# Fitting a Helical Binder Against an Exposed Phenylalanine

The most distinctive feature of this site is a phenylalanine on a helix of the target, its greasy aromatic ring exposed to whatever docks there. Around it lie leucines and a second phenylalanine, and beyond them a rim of charged and polar groups. A binder must cover the greasy centre and still satisfy the rim.

The target is a bacterial DUF4143 domain-containing protein, and the binder is a 64-residue minibinder. All structures and binding effects described here are computed predictions; none has been measured.

Target sequence: MYPYQNKNTFCIISSIPLCVCEGQLLENFVISELEKRRKLGFIKAEQFYYYKTVAGREIDLVFEADNTLHAVEIKATRAPSSKDIANLREFVQQTGKHARGYLFHLGEEYAEADGIQIMPVHSLFRGK

Starting binder sequence: SIAEEFKKIVEKYKDEDPEVFDELKKYVEENPNMSPQEYLQVLYEFALKYESVPYAFIDFLRLL

Folding the sequences together gives this model.
């Protein structure tokens, strides 16, 4: 498992037309918010990691806190499906009871099953 | 249009931080004919910089 590295410098600095993928901007935004919380001590993790298996399955963010591995996926969809959580489901099943999964999405749904919490991105920010 | 939807989003949130949303509005006025992706990038950059902007950024993403 690698230390997390933010690879989105091109989207921020370039005079070229902006990132063509809404998903990448949303990922950067959510991970930046979680990193702020880590630096402030609200997430007690020493490092954030990008996760990739030998088979090429990817999870946007993984970290260890409170003797638990937390795996986070961010999807630019209003209606997440079973395909959207497949990598999280595999991660939680293979790691067991010391793992939790989190799917952030653009919809309104809150759900929880099989160690995976599904929640809107707006849940990360205080309401207006 | 996308420009009209952007203006609605700014109006919805501008009372939370009038100075920041005025700055955002001026930027857009100085850059006419922006694509939806260009609007999104501007909102993203503002949302990283100002705590008042994240909901506007999220609302705009939901339109796309």
């Amino acid at each position: 498992m690698y230390p997390y590295q933010n690879k989105n410098t091109f989207c921020i600095i370039s005079s070229i037309p902006l990132c063509v993928c809404e998903g990448q901007l949303l990922e950067n935004f959510v991970i930046s918010e979680l990193e702020k919380r880590r630096k402030l001590g609200f997430i007690k993790a020493e490092q954030f990691y990008y996760y990739k298996t030998v088979a090429g399955r990817e999870i946007d963010l993984v970290f260890e806190a409170d003797n638990t591995l937390h795996a986070v996926e961010i999807k630019a969809t209003r209606a997440p499906s079973s395909k959207d959580i497949a990598n999280l489901r595999e991660f939680v099943q293979q790691t067991g009871k010391h793992a939790r999964g989190y799917l952030f999405h653009l919809g309104e749904e809150y759900a929880e099953a099989d160690g995976i919490q599904i929640m809107p991105v707006h849940s990360l920010f205080r309401g207006k | 249009s996308i420009a009209e939807e952007f203006k609605k989003i700014v109006e919805k949130y501008k009372d939370e931080d009038p100075e920041v949303f005025d700055e955002l509005k001026k930027y857009v006025e100085e850059n006419p004919n922006m694509s939806p992706q260009e609007y999104l990038q501007v909102l993203y950059e503002f949302a990283l910089k100002y705590e008042s902007v994240p909901y506007a950024f999220i609302d705009f993403l939901r339109l796309l």

The exposed phenylalanine is the target's F29. In the starting model, four binder residues rest against it: Y44 and A47 on helix 3, and P54 and F57 on helix 4. Binder L40 covers the target's E22 and L25. Farther along helix 4, binder Y55 and I58 meet H122 and F125 of the target, L61 reaches L26 and L106, and R62 forms a salt bridge with E108. Each mutant below is built on the best design so far and compared with it.

## A47L

Binder A47 sits on helix 3, where its small methyl group lies against the target's F29. The mutation replaces it with leucine, which is also greasy but considerably larger.

The A47L mutant is predicted to diminish binding greatly, and the starting design remains the best design so far. The model no longer settles on a reliable placement for the binder, so there are no new contacts to read. A likely reason is size: the space beside F29 may suit a methyl group but not leucine's bulk.

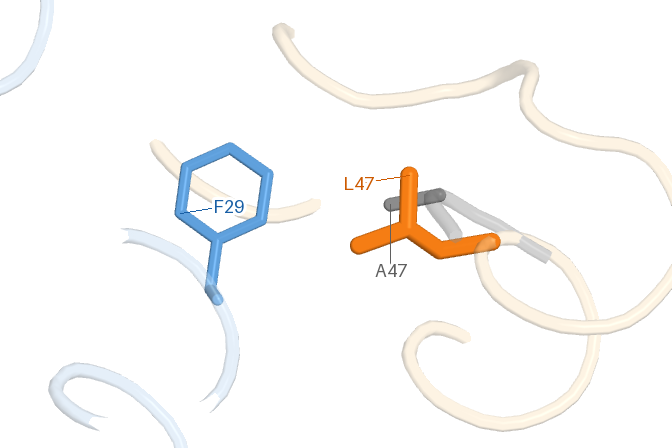
Binder A47L near the target's F29, with the old side chain in gray, the new one in orange and the target residue in blue. Throughout, dashed lines are the polar contacts of just the one model drawn; the text follows the consensus of the predictions, so the two can differ.

## Q41H and S52Y

Two mutations come together here. Binder Q41, on helix 3, makes only light contact with the target's C11, I12, C19 and L25. Binder S52, near the start of helix 4, has no lasting contact with the target. Histidine replaces the first and tyrosine the second.

Together they are predicted to diminish binding greatly, and the best design so far is unchanged. Again the binder has no dependable modelled position. Both mutations bring in a ring, but the pair cannot show which one does the harm, and the contacts offer no explanation.

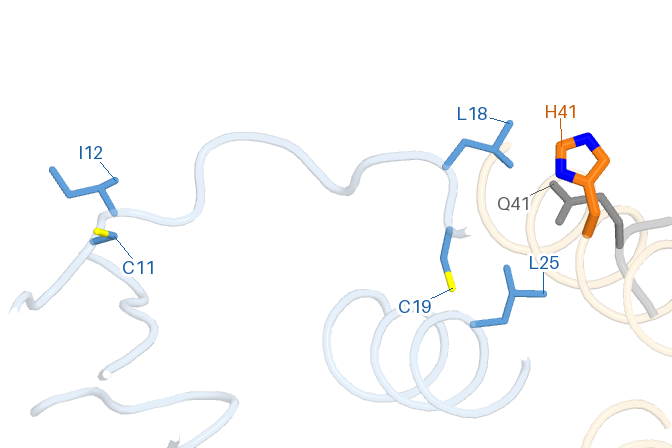
Binder Q41H with the target's C11, I12, L18, C19 and L25.

## L48I

Binder L48 lies one position after A47 on helix 3 and grazes the target's F29, S32 and K36. Isoleucine has the same number of carbons, arranged differently.

This mutant is predicted to leave binding about the same, so L48 stays. In the model, I48 rests more firmly on F29, and its backbone hydrogen-bonds to K36. The similar size and greasiness of the two side chains probably explain the small effect.

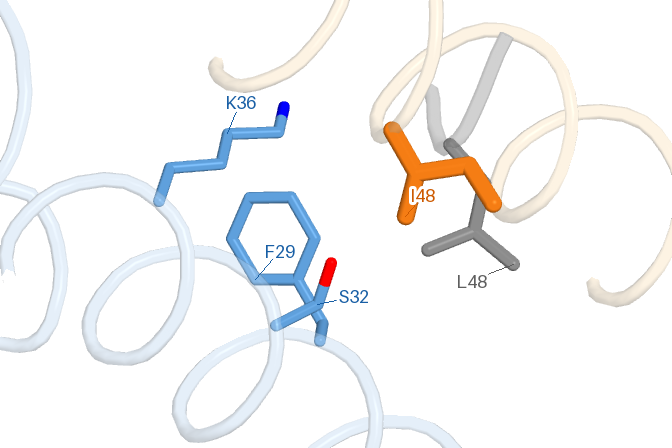
Binder L48I beside the target's F29, S32 and K36.

## A47L and L48V

Leucine at binder position 47 appears again, now joined by valine at position 48. The residues replaced are A47, resting on the target's F29, and L48, lightly touching F29, S32 and K36.

The double mutant is predicted to diminish binding greatly, and neither mutation is kept. No trustworthy placement emerges. A47L alone gave the same kind of result, so it could account for this one; what L48V contributes remains unknown.

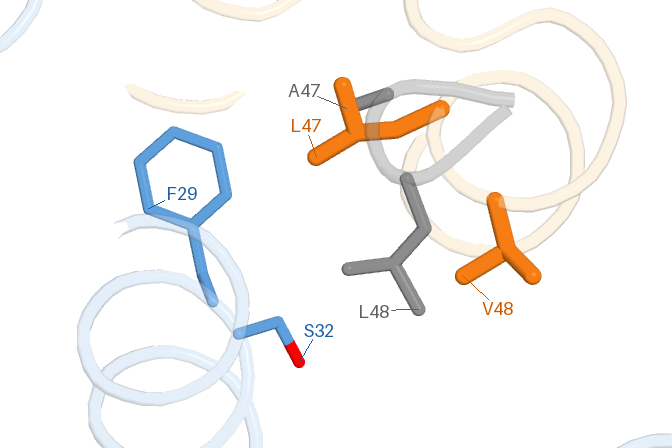
Binder A47L and L48V with the target's F29 and S32.

## E38F and Y55L

Binder E38, on helix 3, has no steady partner on the target. Binder Y55, on helix 4, is busy: its side chain hydrogen-bonds to the backbone of the target's H122, F125 and R126, and it also lies against H122, F125 and K128. Phenylalanine replaces E38 and leucine replaces Y55.

The pair is predicted to boost binding, and both mutations are carried forward in the new best design so far. F38 now touches the target's L18, while L55 covers H122, F125 and R126 without the tyrosine's hydrogen bonds. Binder R62 also comes near the target's R126, a pairing of like charges that should not help. Added greasy contact may account for the gain, but the two mutations were not separated, so neither can claim it.

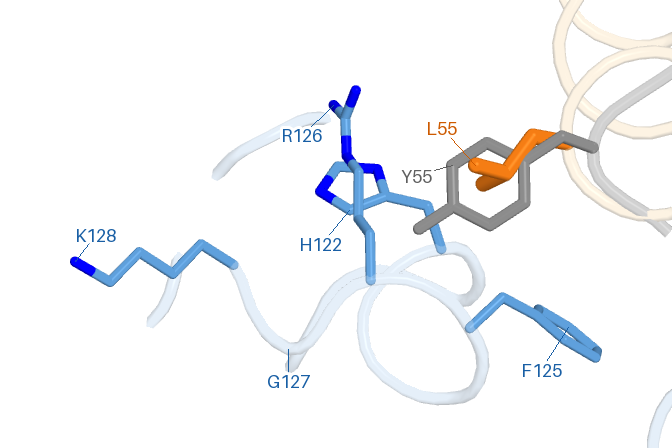
Binder Y55L with the target's H122, F125, R126, G127 and K128.

## Q41E

In the best design so far, binder Q41 lightly touches the target's P17, L18 and L25. Glutamate is close to glutamine in size but carries a negative charge.

The predicted effect on binding is about nil, and Q41 is retained. E41 keeps only a light touch on L25, and binder R62 moves away from the target's R126. With so little contact before or after, this position probably has little influence on its own.

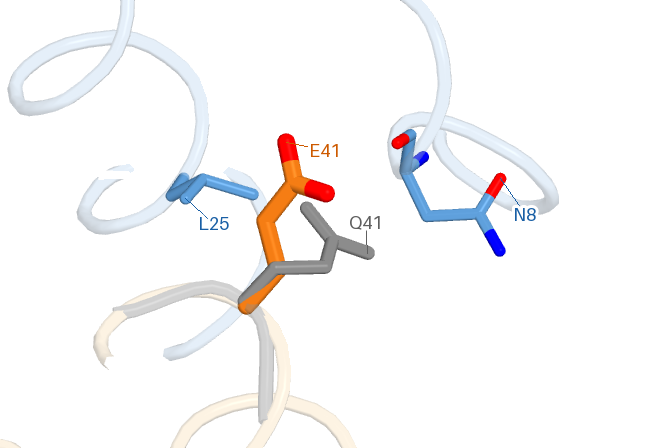
Binder Q41E near the target's N8 and L25, with the old binder laid onto the new pose.

## P54V

Binder P54 lies near the start of helix 4, against both F29 and F125 of the target. Valine is likewise greasy, with a branched side chain.

The P54V mutant is predicted to diminish binding, so P54 stays. V54 still meets both phenylalanines, yet its neighbours lose ground: L55 lets go of H122 and F125, and L48 loses its backbone hydrogen bond to K36. Valine's branched shape may fit poorly here, disturbing the residues around it.

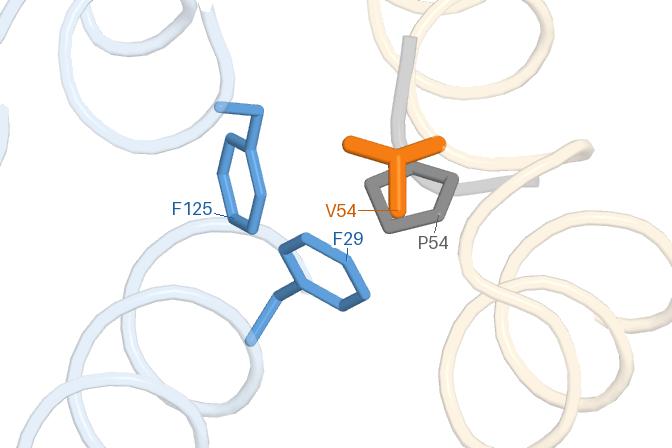
Binder P54V between the target's F29 and F125.

## P54A

The same binder proline, touching the target's F29 and F125, is now replaced by alanine, whose side chain is a single methyl group.

This mutation is predicted to boost binding, and A54 becomes part of the best design so far. A54 keeps both phenylalanine contacts. Binder E51 now reaches F125 as well, although it also comes close to the target's E33, another negative charge. The small side chain may let the surrounding surfaces fit together better.

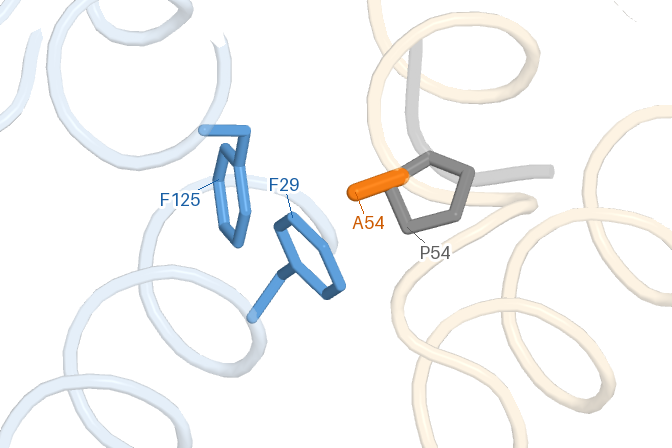
Binder P54A with the target's F29 and F125.

## L55V and F57L

Both mutations shorten greasy side chains on helix 4. Binder L55 covers the target's H122, F125 and R126, and binder F57 covers L25 and F29. Valine replaces the leucine, and leucine replaces the phenylalanine.

Together they are predicted to diminish binding greatly, and L55 and F57 both remain. V55 has no lasting contact with the target, whereas L57 still touches L25 and F29. Binder E51 also loses F125. The clearest loss is at position 55, where valine may be too short to reach, but the aromatic ring missing from position 57 could matter too.

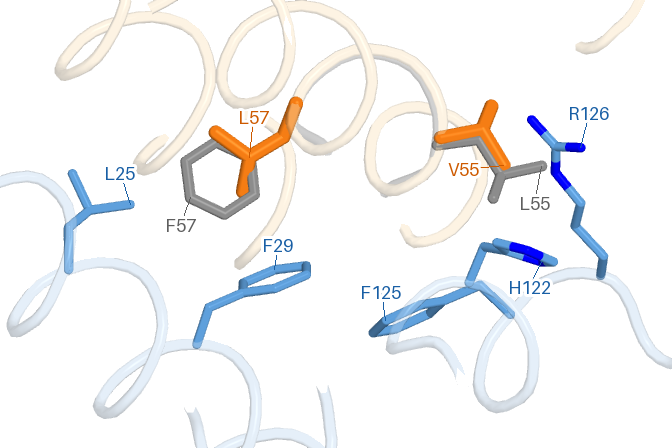
Binder L55V and F57L with the target's L25, F29, H122, F125 and R126.

## Y44E

Binder Y44, on helix 3, spreads its ring over the target's L25, N28 and F29. Glutamate removes the ring and adds a negative charge.

The mutant is predicted to diminish binding, leaving Y44 in place. This happens even though E44 gains hydrogen bonds to N28 and to the backbone of F29, keeps contact with L25, and is accompanied by firmer contact between binder L48 and F29. Binder R62 also moves away from R126. The likely reason is polarity: a charged group is a poor substitute for an aromatic one on this greasy surface.

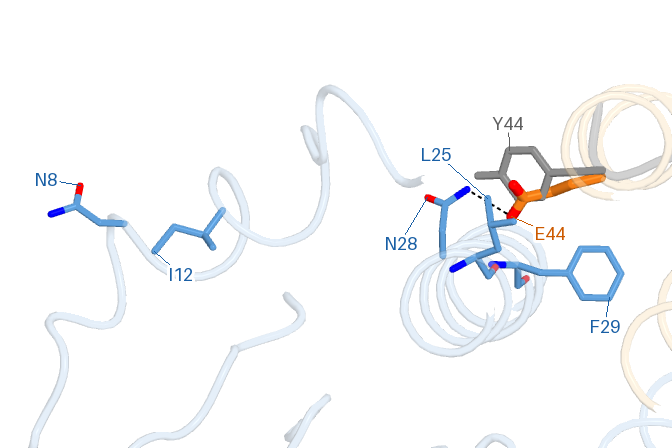
Binder Y44E with the target's N8, I12, L25, N28 and F29.

## A54S and L55F

Two adjacent binder residues on helix 4 change. A54 touches the target's F29 and F125, and L55 touches H122, F125 and R126. Serine adds a hydroxyl at the first position, and phenylalanine puts a ring at the second.

The pair is predicted to diminish binding, and neither mutation is kept. S54 and F55 both retain F125 but lose their other partners. Binder R62 loses its hydrogen bond to the backbone of G107, though it also leaves the vicinity of R126. Less contact fits the poorer result, but it cannot be divided between the two mutations.

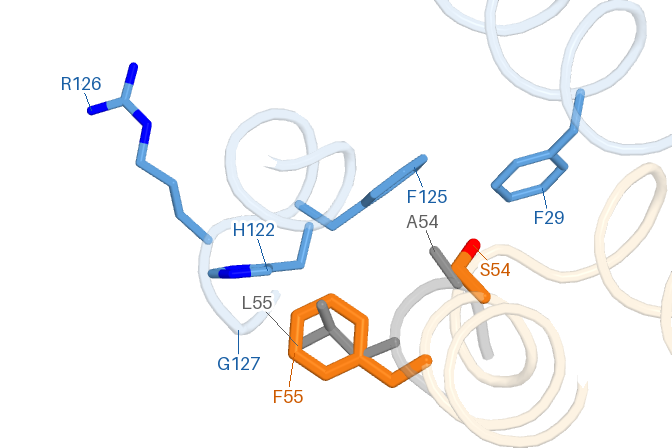
Binder A54S and L55F with the target's F29, H122, F125, R126 and G127.

## A54M

Binder A54, still lying against the target's F29 and F125, is replaced by methionine, a long and flexible greasy residue.

The A54M mutant is predicted to diminish binding greatly, so alanine stays. The model gives no placement worth interpreting. Excess size is the probable cause, since methionine needs far more room than alanine's methyl group.

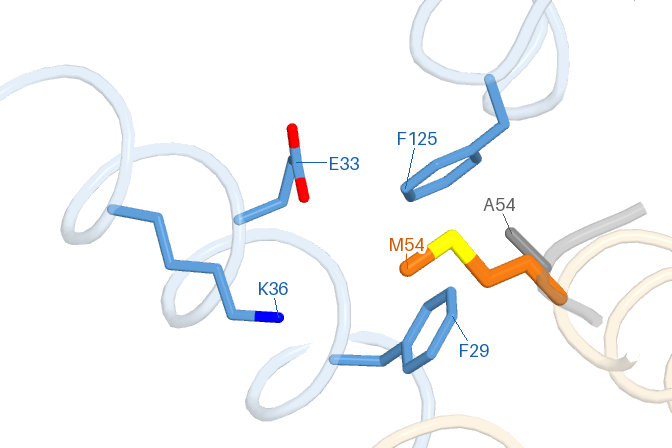
Binder A54M with the target's F29, E33, K36 and F125.

## L40M

Binder L40, on helix 3, rests on the target's E22 and L25. Methionine is greasy too, but longer and unbranched.

This mutation is predicted to boost binding, and M40 joins the best design so far. Its partners are still E22 and L25, so the contacts do not explain the gain. Methionine's flexibility may allow a better fit, but that is only a possibility.

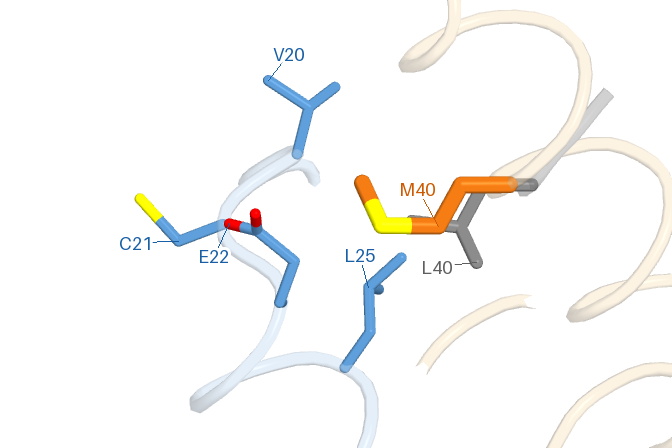
Binder L40M with the target's V20, C21, E22 and L25.

## L64Q

Binder L64 is the last residue, in a loop after helix 4, and it lies against the target's E22. Glutamine replaces its greasy side chain with a polar one.

Binding is predicted to stay about the same, and L64 is retained. Q64 meets E22 only lightly, M40 loses L25, and R62 loses its hydrogen bond to the backbone of G107. Those losses look unfavourable, so the contacts do not explain the even result.

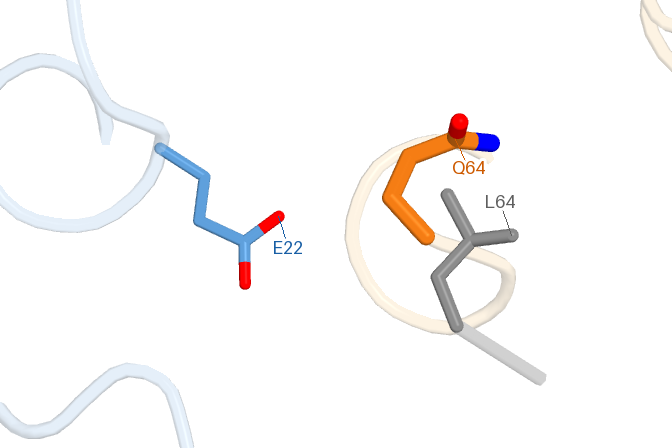
Binder L64Q near the target's E22.

## R62N

Binder R62, near the end of helix 4, lies along the target's R78 and L106. Its side chain hydrogen-bonds to H122 and to the backbone of L106 and G107, despite the nearby positive charge of R126. Asparagine is shorter and uncharged.

The mutant is predicted to diminish binding, and the arginine remains. The whole binder settles differently on the target. N62 keeps a side-chain hydrogen bond to the backbone of L106, and its own backbone bonds to R78, but the other contacts are gone. Asparagine is probably too short to replace arginine's broad reach.

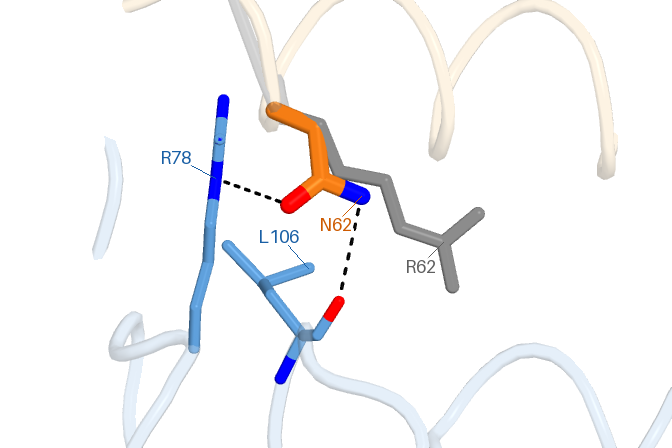
Binder R62N with the target's R78 and L106, with the old binder laid onto the new pose.

## M40A and L64Q

Glutamine returns at binder position 64, this time with alanine at position 40. M40 rests on the target's E22 and L25, and L64 on E22.

The pair is predicted to leave binding about the same, and neither mutation is adopted. A40 only grazes E22 and L25, while Q64 sits against E22. Binder R62 loses its contact with L106 and its hydrogen bond to the backbone of G107. The contacts do not show why so much can be trimmed at so little predicted cost.

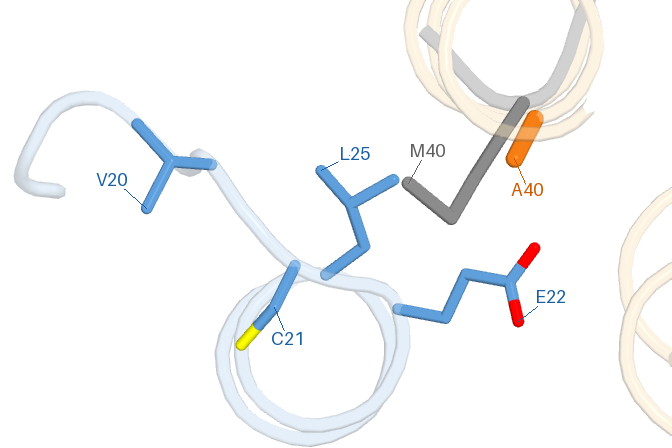
Binder M40A with the target's V20, C21, E22 and L25.

## The best design overall

The best design carries E38F, L40M, P54A and Y55L. It is predicted to bind far better than the starting design, through a confidently modelled interface.

Final binder sequence: SIAEEFKKIVEKYKDEDPEVFDELKKYVEENPNMSPQFYMQVLYEFALKYESVALAFIDFLRLL

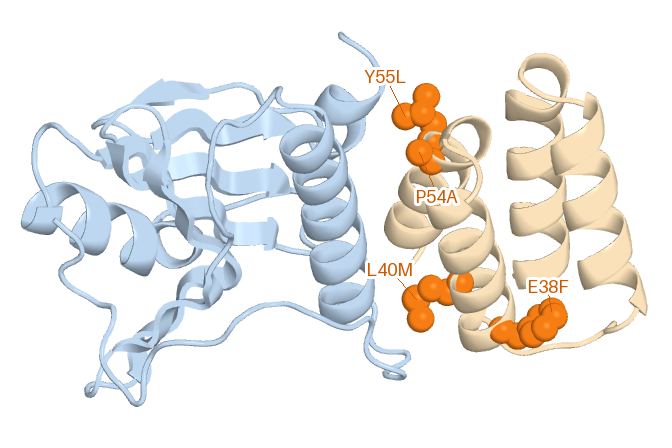
The whole complex, with the target in pale blue, the binder in pale orange and the side chains that differ from the start as orange spheres.

## What this target wants from a binder

The predictions favor a greasy, closely fitted centre around the target's F29 and F125. Binder positions 47 and 54 call for small side chains. Alanine serves at both, while leucine at 47 and valine or methionine at 54 are all predicted to be costly. Serine at 54 was tried only alongside L55F, so its own effect is unsettled.

Position 44 favors an aromatic residue over a charged one, even one that gains hydrogen bonds. Position 57 holds a phenylalanine against L25 and F29, but its replacement was tested only together with L55V. At position 55, leucine is the best supported choice, meeting H122, F125 and R126. Valine and phenylalanine fared worse there, though always with a second mutation, and leucine itself arrived with E38F.

At the rim, position 62 favors a long arginine that can reach R78, L106, G107 and H122. Position 40 takes a greasy residue against E22 and L25. Methionine is predicted to beat leucine, yet alanine paired with L64Q cost little, so the preference is tentative. Positions 41, 48 and 64 tolerate at least one conservative or polar change. The value of phenylalanine at 38 is unproven, because its contact with L18 is not among the main contacts of the final model.

Above all, the predictions advise against bulk where helices 3 and 4 press close to F29, and against giving up greasy contact there for charge.